# Editing a minibinder against the ribonuclease P protein

The target is the ribonuclease P protein component from Planctomycetota.

Target sequence: MPSSRFTFGAEDRLKGRTAFSEVHAGRTRRESGPLLLYALPNGLDRLRLGLSVGRRCGNAVRRNRLKRLLRETFRLNRGSWPVGYDLLVVVRPHEELSLAAYATHLESAIQRLDETWRKRSRKPTTPPTDDPSPPAA

Starting binder: GIERIIRKAIEYLSGKPDNPELVKLKNELIQLLKDFEDGKISLDNALNELDTILSDVIEVLVYIGELEELMPLKPEVIEAMMEISGDFHQ

Here is the predicted structure of the unmutated complex.
């Protein structure tokens, strides 16, 4: 089915890109409320979402509902969030929240993850500003 | 295909230290692969089961990582979750 984004997107998934070292993996996760977010730069002009909702969150009906709420939250709000990341959202056991509360948690974690990654790309390897210079030693 | 994702997950877990919860989850993946290849489960149901098992794997890895502090999620796990869920969430 050509409507599936993943049927053609092996290179879009960062599969051949391990630019993201294991040391940096620990620095690219943030928690907000019941959500733990993990972000990898994807080189695209959009966000892509993966969800992890384990059986500790409840039965299949509850897990499917949580996934639907988070997908809807993502779809409704992603237009205002920084782009260029593959996001993994790990959902911990919790009492269900409103769409607005999930949006606040996602935004908080995404903004902090983006700040971390932007700081790394502003180090003097490809300076876009007036003031960067690589130290010689 | 889904079989490749399941096999990658099994291979990944086979290379990990013995953890009773991870061993159980690997066995669930092995059974899922057999059931799918035998035609006993539809693609839709297999994808849902795979998502559930991998989500539990992620929970264990996060827990182990917190105890060890230097065991973050591996790109292979993230890649698998993106392949399972990404085409539904553009």
């Amino acid at each position: 089915m050509p409507s599936s984004r993943f049927t053609f997107g092996a290179e879009d998934r960062l599969k051949g890109r391990t630019a993201f070292s294991e040391v940096h993996a620990g620095r690219t996760r943030r928690e907000s409320g019941p959500l733990l977010l993990y972000a990898l730069p994807n080189g695209l002009d959009r966000l892509r979402l993966g969800l992890s909702v384990g059986r500790r969150c409840g039965n299949a009906v509850r897990r499917n509902r949580l996934k639907r709420l988070l997908r809807e939250t993502f779809r409704l709000n992603r237009g205002s969030w920084p782009v260029g990341y593959d996001l993994l959202v790990v959902v911990r056991p919790h009492e269900e929240l409103s769409l607005a509360a999930y949006a606040t948690h996602l935004e908080s974690a995404i903004q902090r993850l983006d700040e971390t990654w932007r700081k790394r790309s502003r180090k003097p390897t490809t300076p876009p500003t007036d003031d960067p210079s690589p130290p010689a030693a | 295909g889904i079989e490749r994702i399941i096999r990658k997950a099994i291979e990944y877990l086979s290379g990990k230290p013995d953890n009773p919860e991870l061993v159980k989850l690997k066995n669930e993946l092995i059974q899922l692969l057999k059931d799918f290849e035998d035609g006993k489960i539809s693609l839709d149901n297999a994808l849902n089961e795979l998502d559930t098992i991998l989500s539990d794997v992620i929970e264990v890895l996060v827990y182990i990582g917190e105890l060890e502090e230097l065991m973050p999620l591996k790109p292979e796990v993230i890649e698998a979750m993106m392949e399972i869920s990404g085409d539904f969430h553009q």

All structures and binding outcomes here are computational predictions, and none has been measured.

## 1. Binder positions 55 and 66

What happens with S55→V in helix 3 and E66→D in helix 4? The mutant ranks far worse than the start, which remains the working design. S55 hydrogen-bonds to the backbone of target V53, and E66 forms salt bridges with target R29 and R92. Valine lacks the hydroxyl and aspartate has less reach, which may matter, but the mutant cannot be placed reliably.

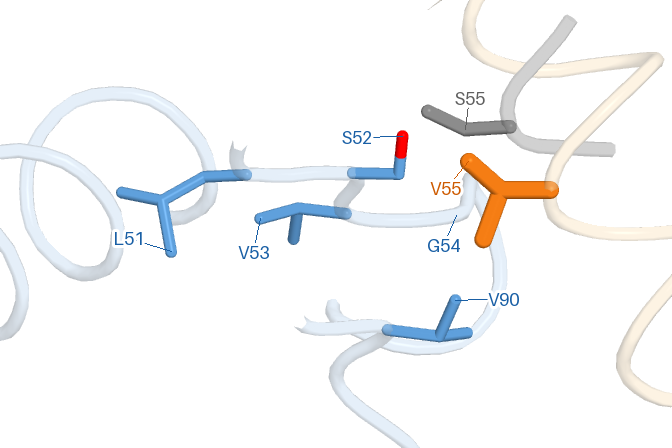
S55→V beside target S52 and V53, with the old side chain gray, the new one orange and target residues blue. Each close-up shows one of several predicted models, with close polar atoms joined by dashes; some don't hold up in repeat predictions, and the text doesn't count them.

## 2. Binder positions 25, 58 and 59

How does L25→Q in helix 2 fare with I58→Y and E59→V in helix 3? The modelled interface deteriorates sharply. The binder adopts a different pose, with V59 against target Y38 and L40. Position 25 stays marginal, while position 58 gives up its packing on target S52 and V90, perhaps because tyrosine is too bulky there.

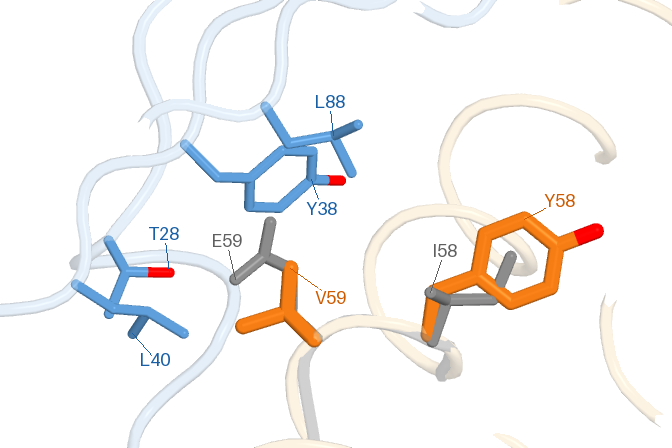
E59→V and I58→Y with target Y38, L40 and L88, the old binder overlaid on the new pose.

## 3. Binder positions 56 and 85

What about D56→A in helix 3 with S85→H in helix 5? The pair is predicted to impair binding severely. Alanine still touches target R55 but loses aspartate's salt bridge and its hydrogen bond to that residue's backbone. In the shifted pose, H85 gains a hydrogen bond to target R71, apparently too little compensation.

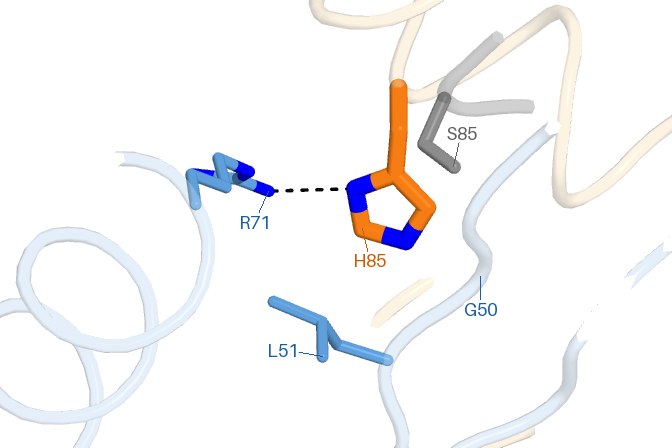
S85→H near target L51 and R71, the old binder overlaid on the new pose.

## 4. Binder positions 67, 72 and 81

What follows from L67→F and P72→A in helix 4, plus M81→F in helix 5? The modelled interface improves, and this becomes the working design. F67 rests on target Y38 and L88, where leucine had no lasting contact. F81 keeps methionine's contacts with target S52 and L88 and adds L51.

A72 only grazes the target, whereas proline lay against its A25, and the binder moves so that its E68 engages target G26, R29 and Y38. The two rings plausibly cover the hydrophobic strand surface better, though no edit can be credited alone.

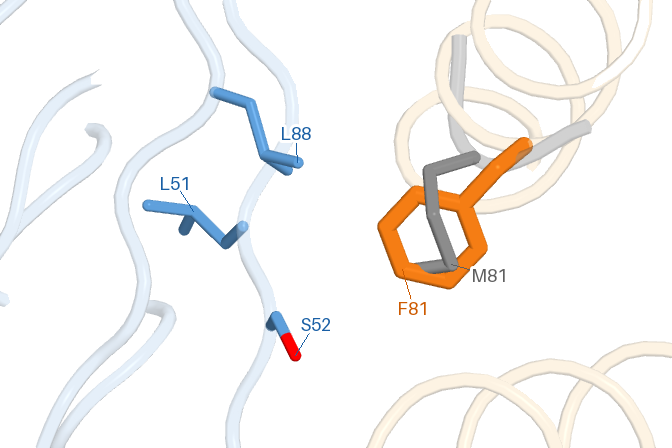
M81→F beside target L51, S52 and L88.

## 5. Binder positions 62, 68 and 82

Do V62→E, E68→D and M82→F, in helices 3, 4 and 5, help or hurt? They are predicted to be damaging. E62 keeps contact with target L36 and bonds to R29 and Y38, but the shorter D68 lets go of those same two partners. M82 lies across target R48 to G50 and D86 to L88, whereas F82 retains only G50 and D86. A flexible chain may fit these strands better than a ring.

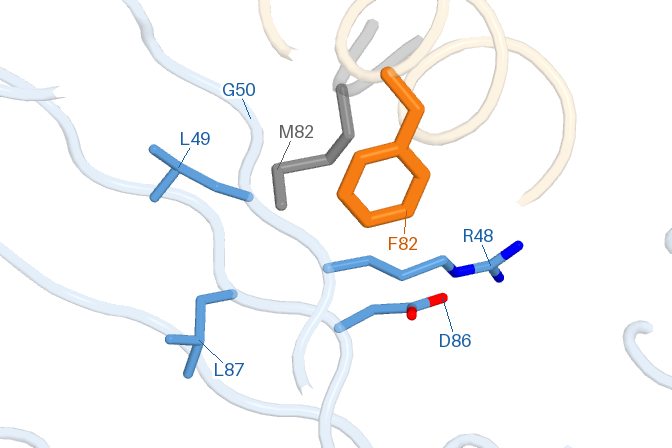
M82→F near target G50 and D86, the old binder overlaid on the new pose.

## 6. Binder positions 75 and 82

What if M82→F comes with P75→E, also in helix 5? This mutant ranks far worse. Position 75 leaves target E22, possibly through repulsion between acids, and F82 finds no stable partner. The displaced binder also loses E68's bonds to target R29 and Y38.

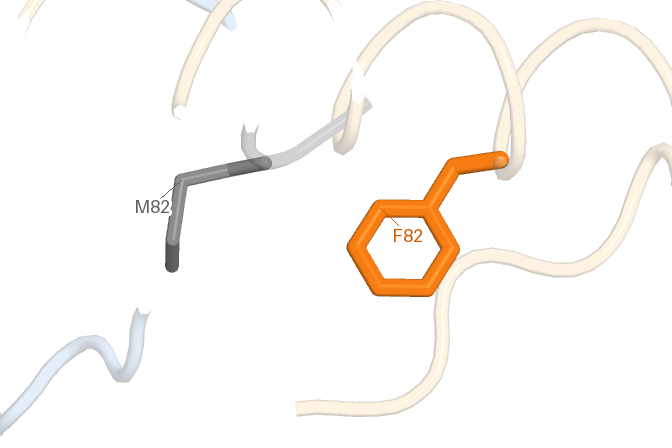
M82→F with no target residue near enough to draw, the old binder overlaid on the new pose.

## 7. Binder positions 51 and 67

Where do D51→F in helix 3 and F67→R in helix 4 lead? Predicted binding is greatly impaired. F51 touches target K67 but cannot replace aspartate's salt bridge to it. Binder R67 abandons target Y38 and L88, so both a charge pair and an aromatic contact disappear.

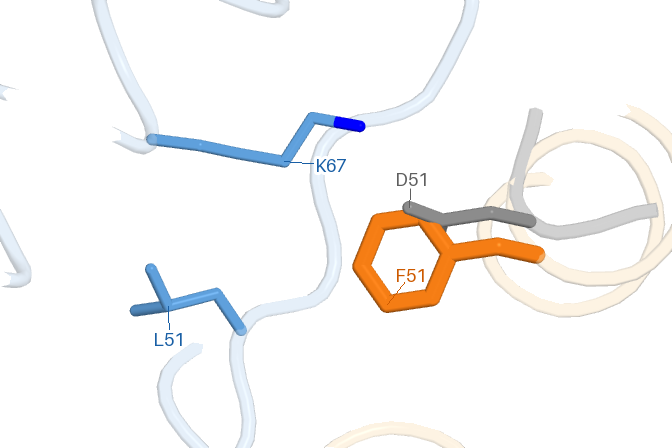
D51→F beside target L51 and K67.

## 8. Binder positions 21, 52 and 58

How about E21→R in helix 2 with T52→G and I58→M in helix 3? The modelled interface deteriorates badly. Reversing the charge removes a salt bridge to target R56. Glycine has no side chain to lay against target R55 as threonine did, and M58 merely brushes target S52, isoleucine's packing partner.

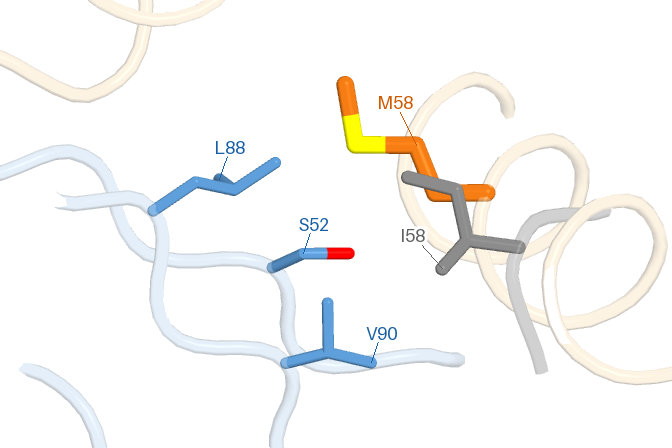
I58→M near target S52, L88 and V90.

## 9. Binder positions 55 and 81

What do two new acids, S55→D and F81→E, bring? They are predicted to be highly damaging. D55 preserves serine's contacts and adds a salt bridge to target K67, but E81 loses the ring's packing on target L51, S52 and L88. A charge facing that largely hydrophobic patch is the likelier cause.

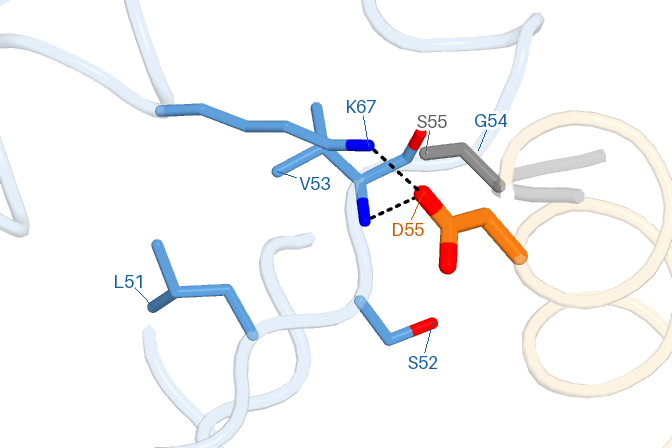
S55→D beside target S52, V53 and K67.

## 10. Binder positions 56, 58 and 62

How does helix 3 respond to D56→W, I58→Q and V62→M? The mutant ranks far worse. The original residues meet target R55, S52 and L36, respectively, and tryptophan cannot supply aspartate's charge. No dependable pose emerges, so there are no new contacts to explain the result.

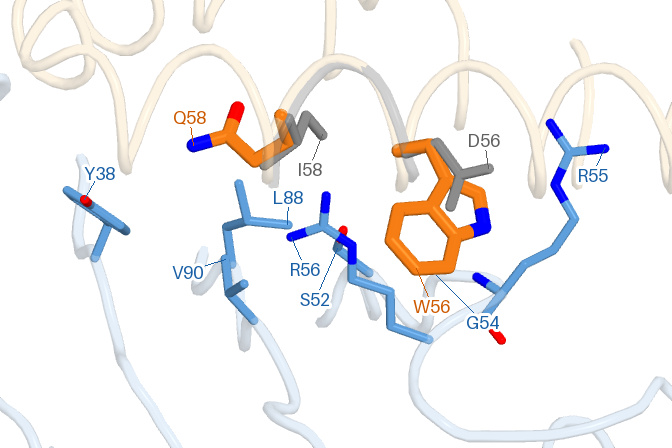
D56→W and I58→Q near target S52 and R55, the mutant overlaid on the earlier pose.

## 11. Binder positions 21 and 52

What comes of two aromatics, E21→Y and T52→W? They are predicted to impair binding. Tryptophan extends threonine's contact with target R55 to V53, R63 and K67, while Y21 forfeits the salt bridge to target R56. Broader packing may not make up for that charge pair.

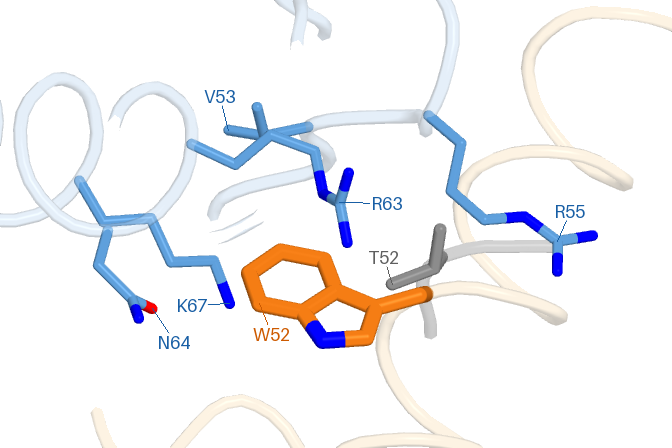
T52→W among target V53, R55, R63 and K67.

## 12. Binder positions 67 and 72

What is the effect of F67→M and A72→G in helix 4? The pair is predicted to be tolerated, ranking about level, and is not kept. Methionine holds target Y38 but not L88, and position 72 remains peripheral. Binder E68 loses its bonds to target R29 and Y38, perhaps offset by new contacts, including a salt bridge from binder E79 to target R17.

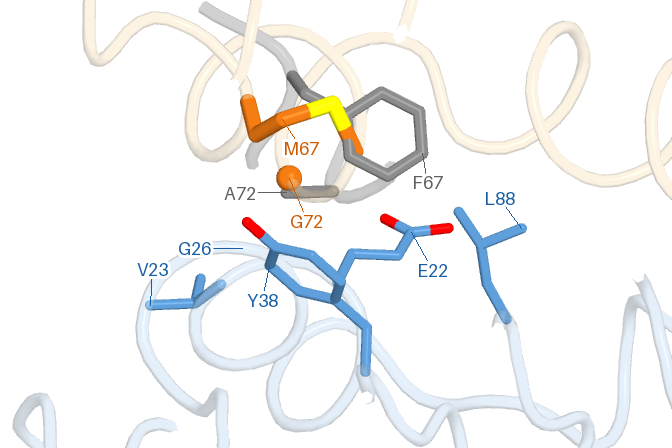
F67→M and A72→G with target E22, G26, Y38 and L88.

## 13. Binder positions 28, 67 and 82

And E28→I in helix 2, combined with F67→T and M82→F? The modelled interface deteriorates greatly. I28 cannot keep the salt bridge to target R55, and T67 meets target A25 instead of Y38 and L88. As the binder shifts, F82 reaches target F8 but leaves the strand from D86 to L88.

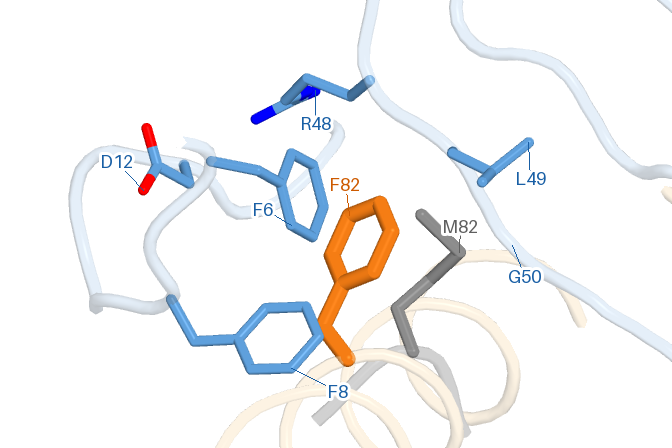
M82→F near target F8, R48 and L49, the old binder overlaid on the new pose.

## 14. Binder positions 68 and 75

Where do E68→I and P75→H rank? Far below the working design. Isoleucine trades glutamate's polar bonds with target R29 and Y38 for packing on E22 and A25. H75 loses proline's contact with target E22, and the rearranged binder's F81 separates from target L51, so the cost may extend beyond the edited sites.

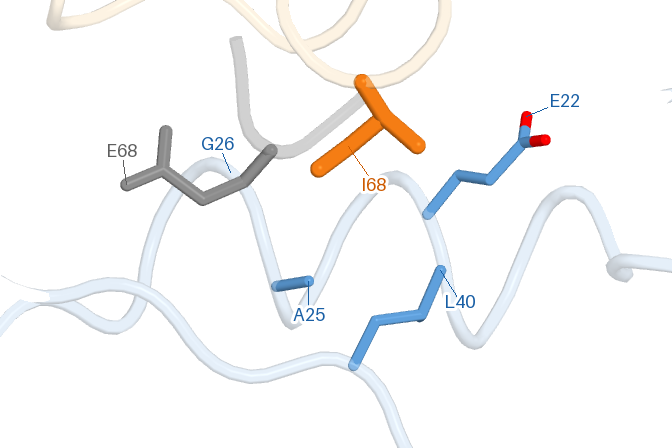
E68→I near target E22 and A25, the old binder overlaid on the new pose.

## 15. Binder positions 79 and 89

What happens with E79→K in helix 5 and H89→N in the terminal loop? The pair is predicted to be advantageous, and both edits join the working design. E79 sat near target D86, a like charge, but K79 sits near another like charge, target R48. Neither residue at 89 makes lasting contact. The pose adjusts, bringing binder M71 onto target G26 and taking binder E68 off target R29 and Y38. These contacts do not clearly explain the gain.

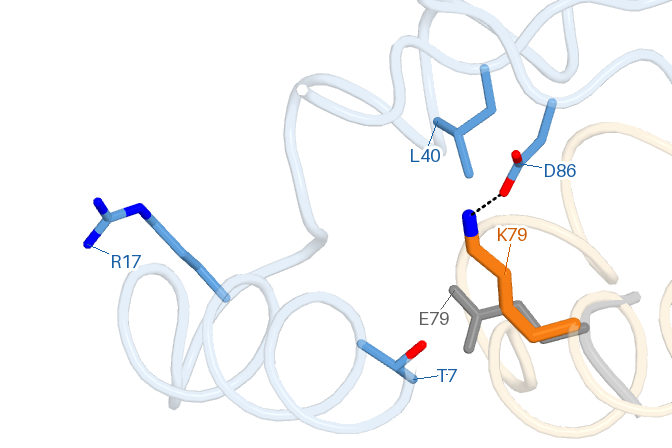
E79→K with target R17, L40 and D86.

## 16. Binder positions 56 and 88

How does D56→A fare alongside the loop edit F88→I? The mutant ranks worse. Alanine again gives up the salt bridge and hydrogen bond to target R55, while I88 loses the ring's contact with target R48. The recurrence suggests that aspartate matters, although it is never changed alone.

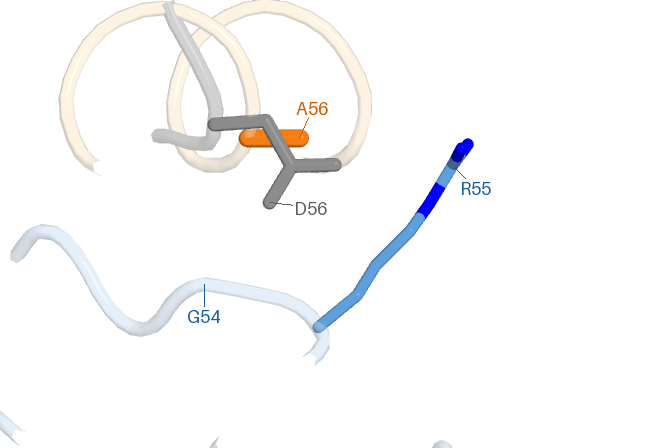
D56→A beside target G54 and R55.

## 17. Binder positions 21, 28 and 56

What do E21→R, E28→W and D56→R do together? They are predicted to be severely damaging. The replaced acids pair with target R55 or R56, so arginines here would plausibly be repelled. The mutant's placement is too uncertain to confirm that.

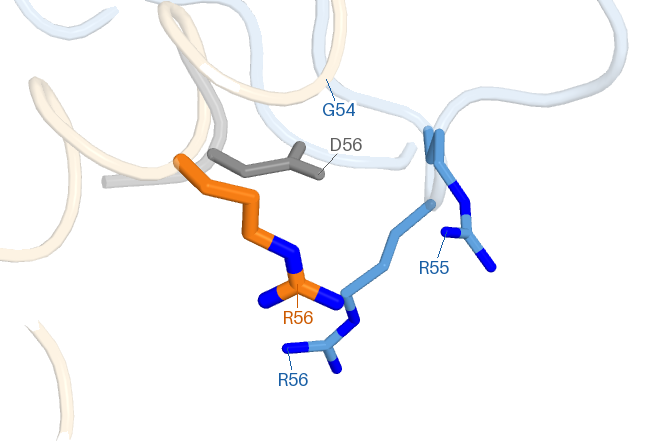
D56→R with target G54, R55 and R56.

## 18. Binder positions 68, 81 and 85

What about E68→D, F81→Y and S85→Q? Predicted binding is essentially unchanged, and the working design stays. In a shifted pose, D68 bonds to target R29 and Y38 in place of R27. Y81 preserves the ring's packing on target L51, S52 and L88. Q85 keeps a hydrogen bond to the backbone of target L51 but loses the one to R71.

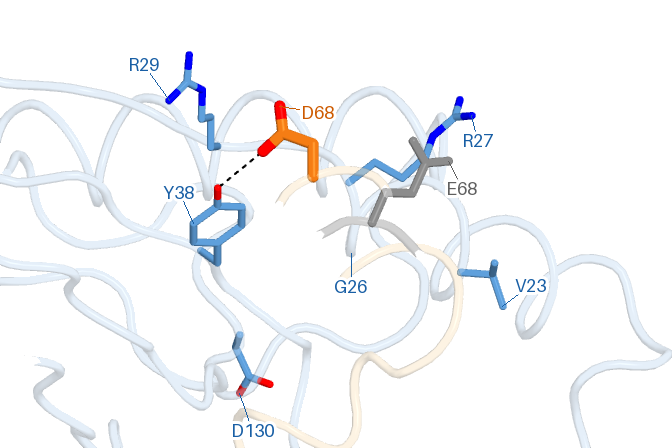
E68→D near target R27, R29 and Y38.

## The resulting design and what the target wants

The best design is mutant 15, which carries L67→F, P72→A, E79→K, M81→F and H89→N. It ranks far better than the start, with a confidently predicted interface.

Its sequence: GIERIIRKAIEYLSGKPDNPELVKLKNELIQLLKDFEDGKISLDNALNELDTILSDVIEVLVYIGEFEELMALKPEVIKAFMEISGDFNQ

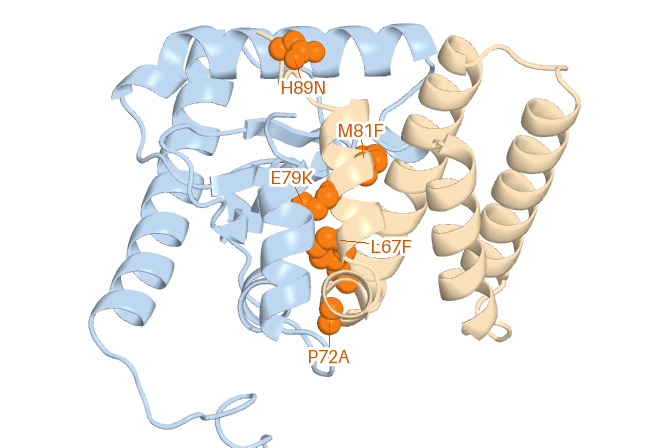
The whole complex, with the target pale blue, the binder pale orange and side chains that differ from the start as orange spheres.

Because edits always come in groups, preferences at single positions are inferences. The predictions favor acids facing the target's basic residues: binder E28 and D56 against R55, binder E21 and E59 against R56, and binder D51 against K67. Nearby, they favor a small polar side chain at binder position 55 that can bond to the backbone of target V53.

Over the target's strands, they favor hydrophobic packing: phenylalanine or methionine at binder position 67 against target Y38, phenylalanine or tyrosine at 81 against target L51 and L88, and methionine at 82 across target G50 and D86 to L88. Binder V62 covers target L36, while serine or glutamine at 85 bonds to the backbone of target L51.

The predictions argue against removing or reversing the acids that pair with target R55, R56 and K67, placing charges at binder positions 67 or 81, or putting phenylalanine at 82, even when a new contact appears in exchange.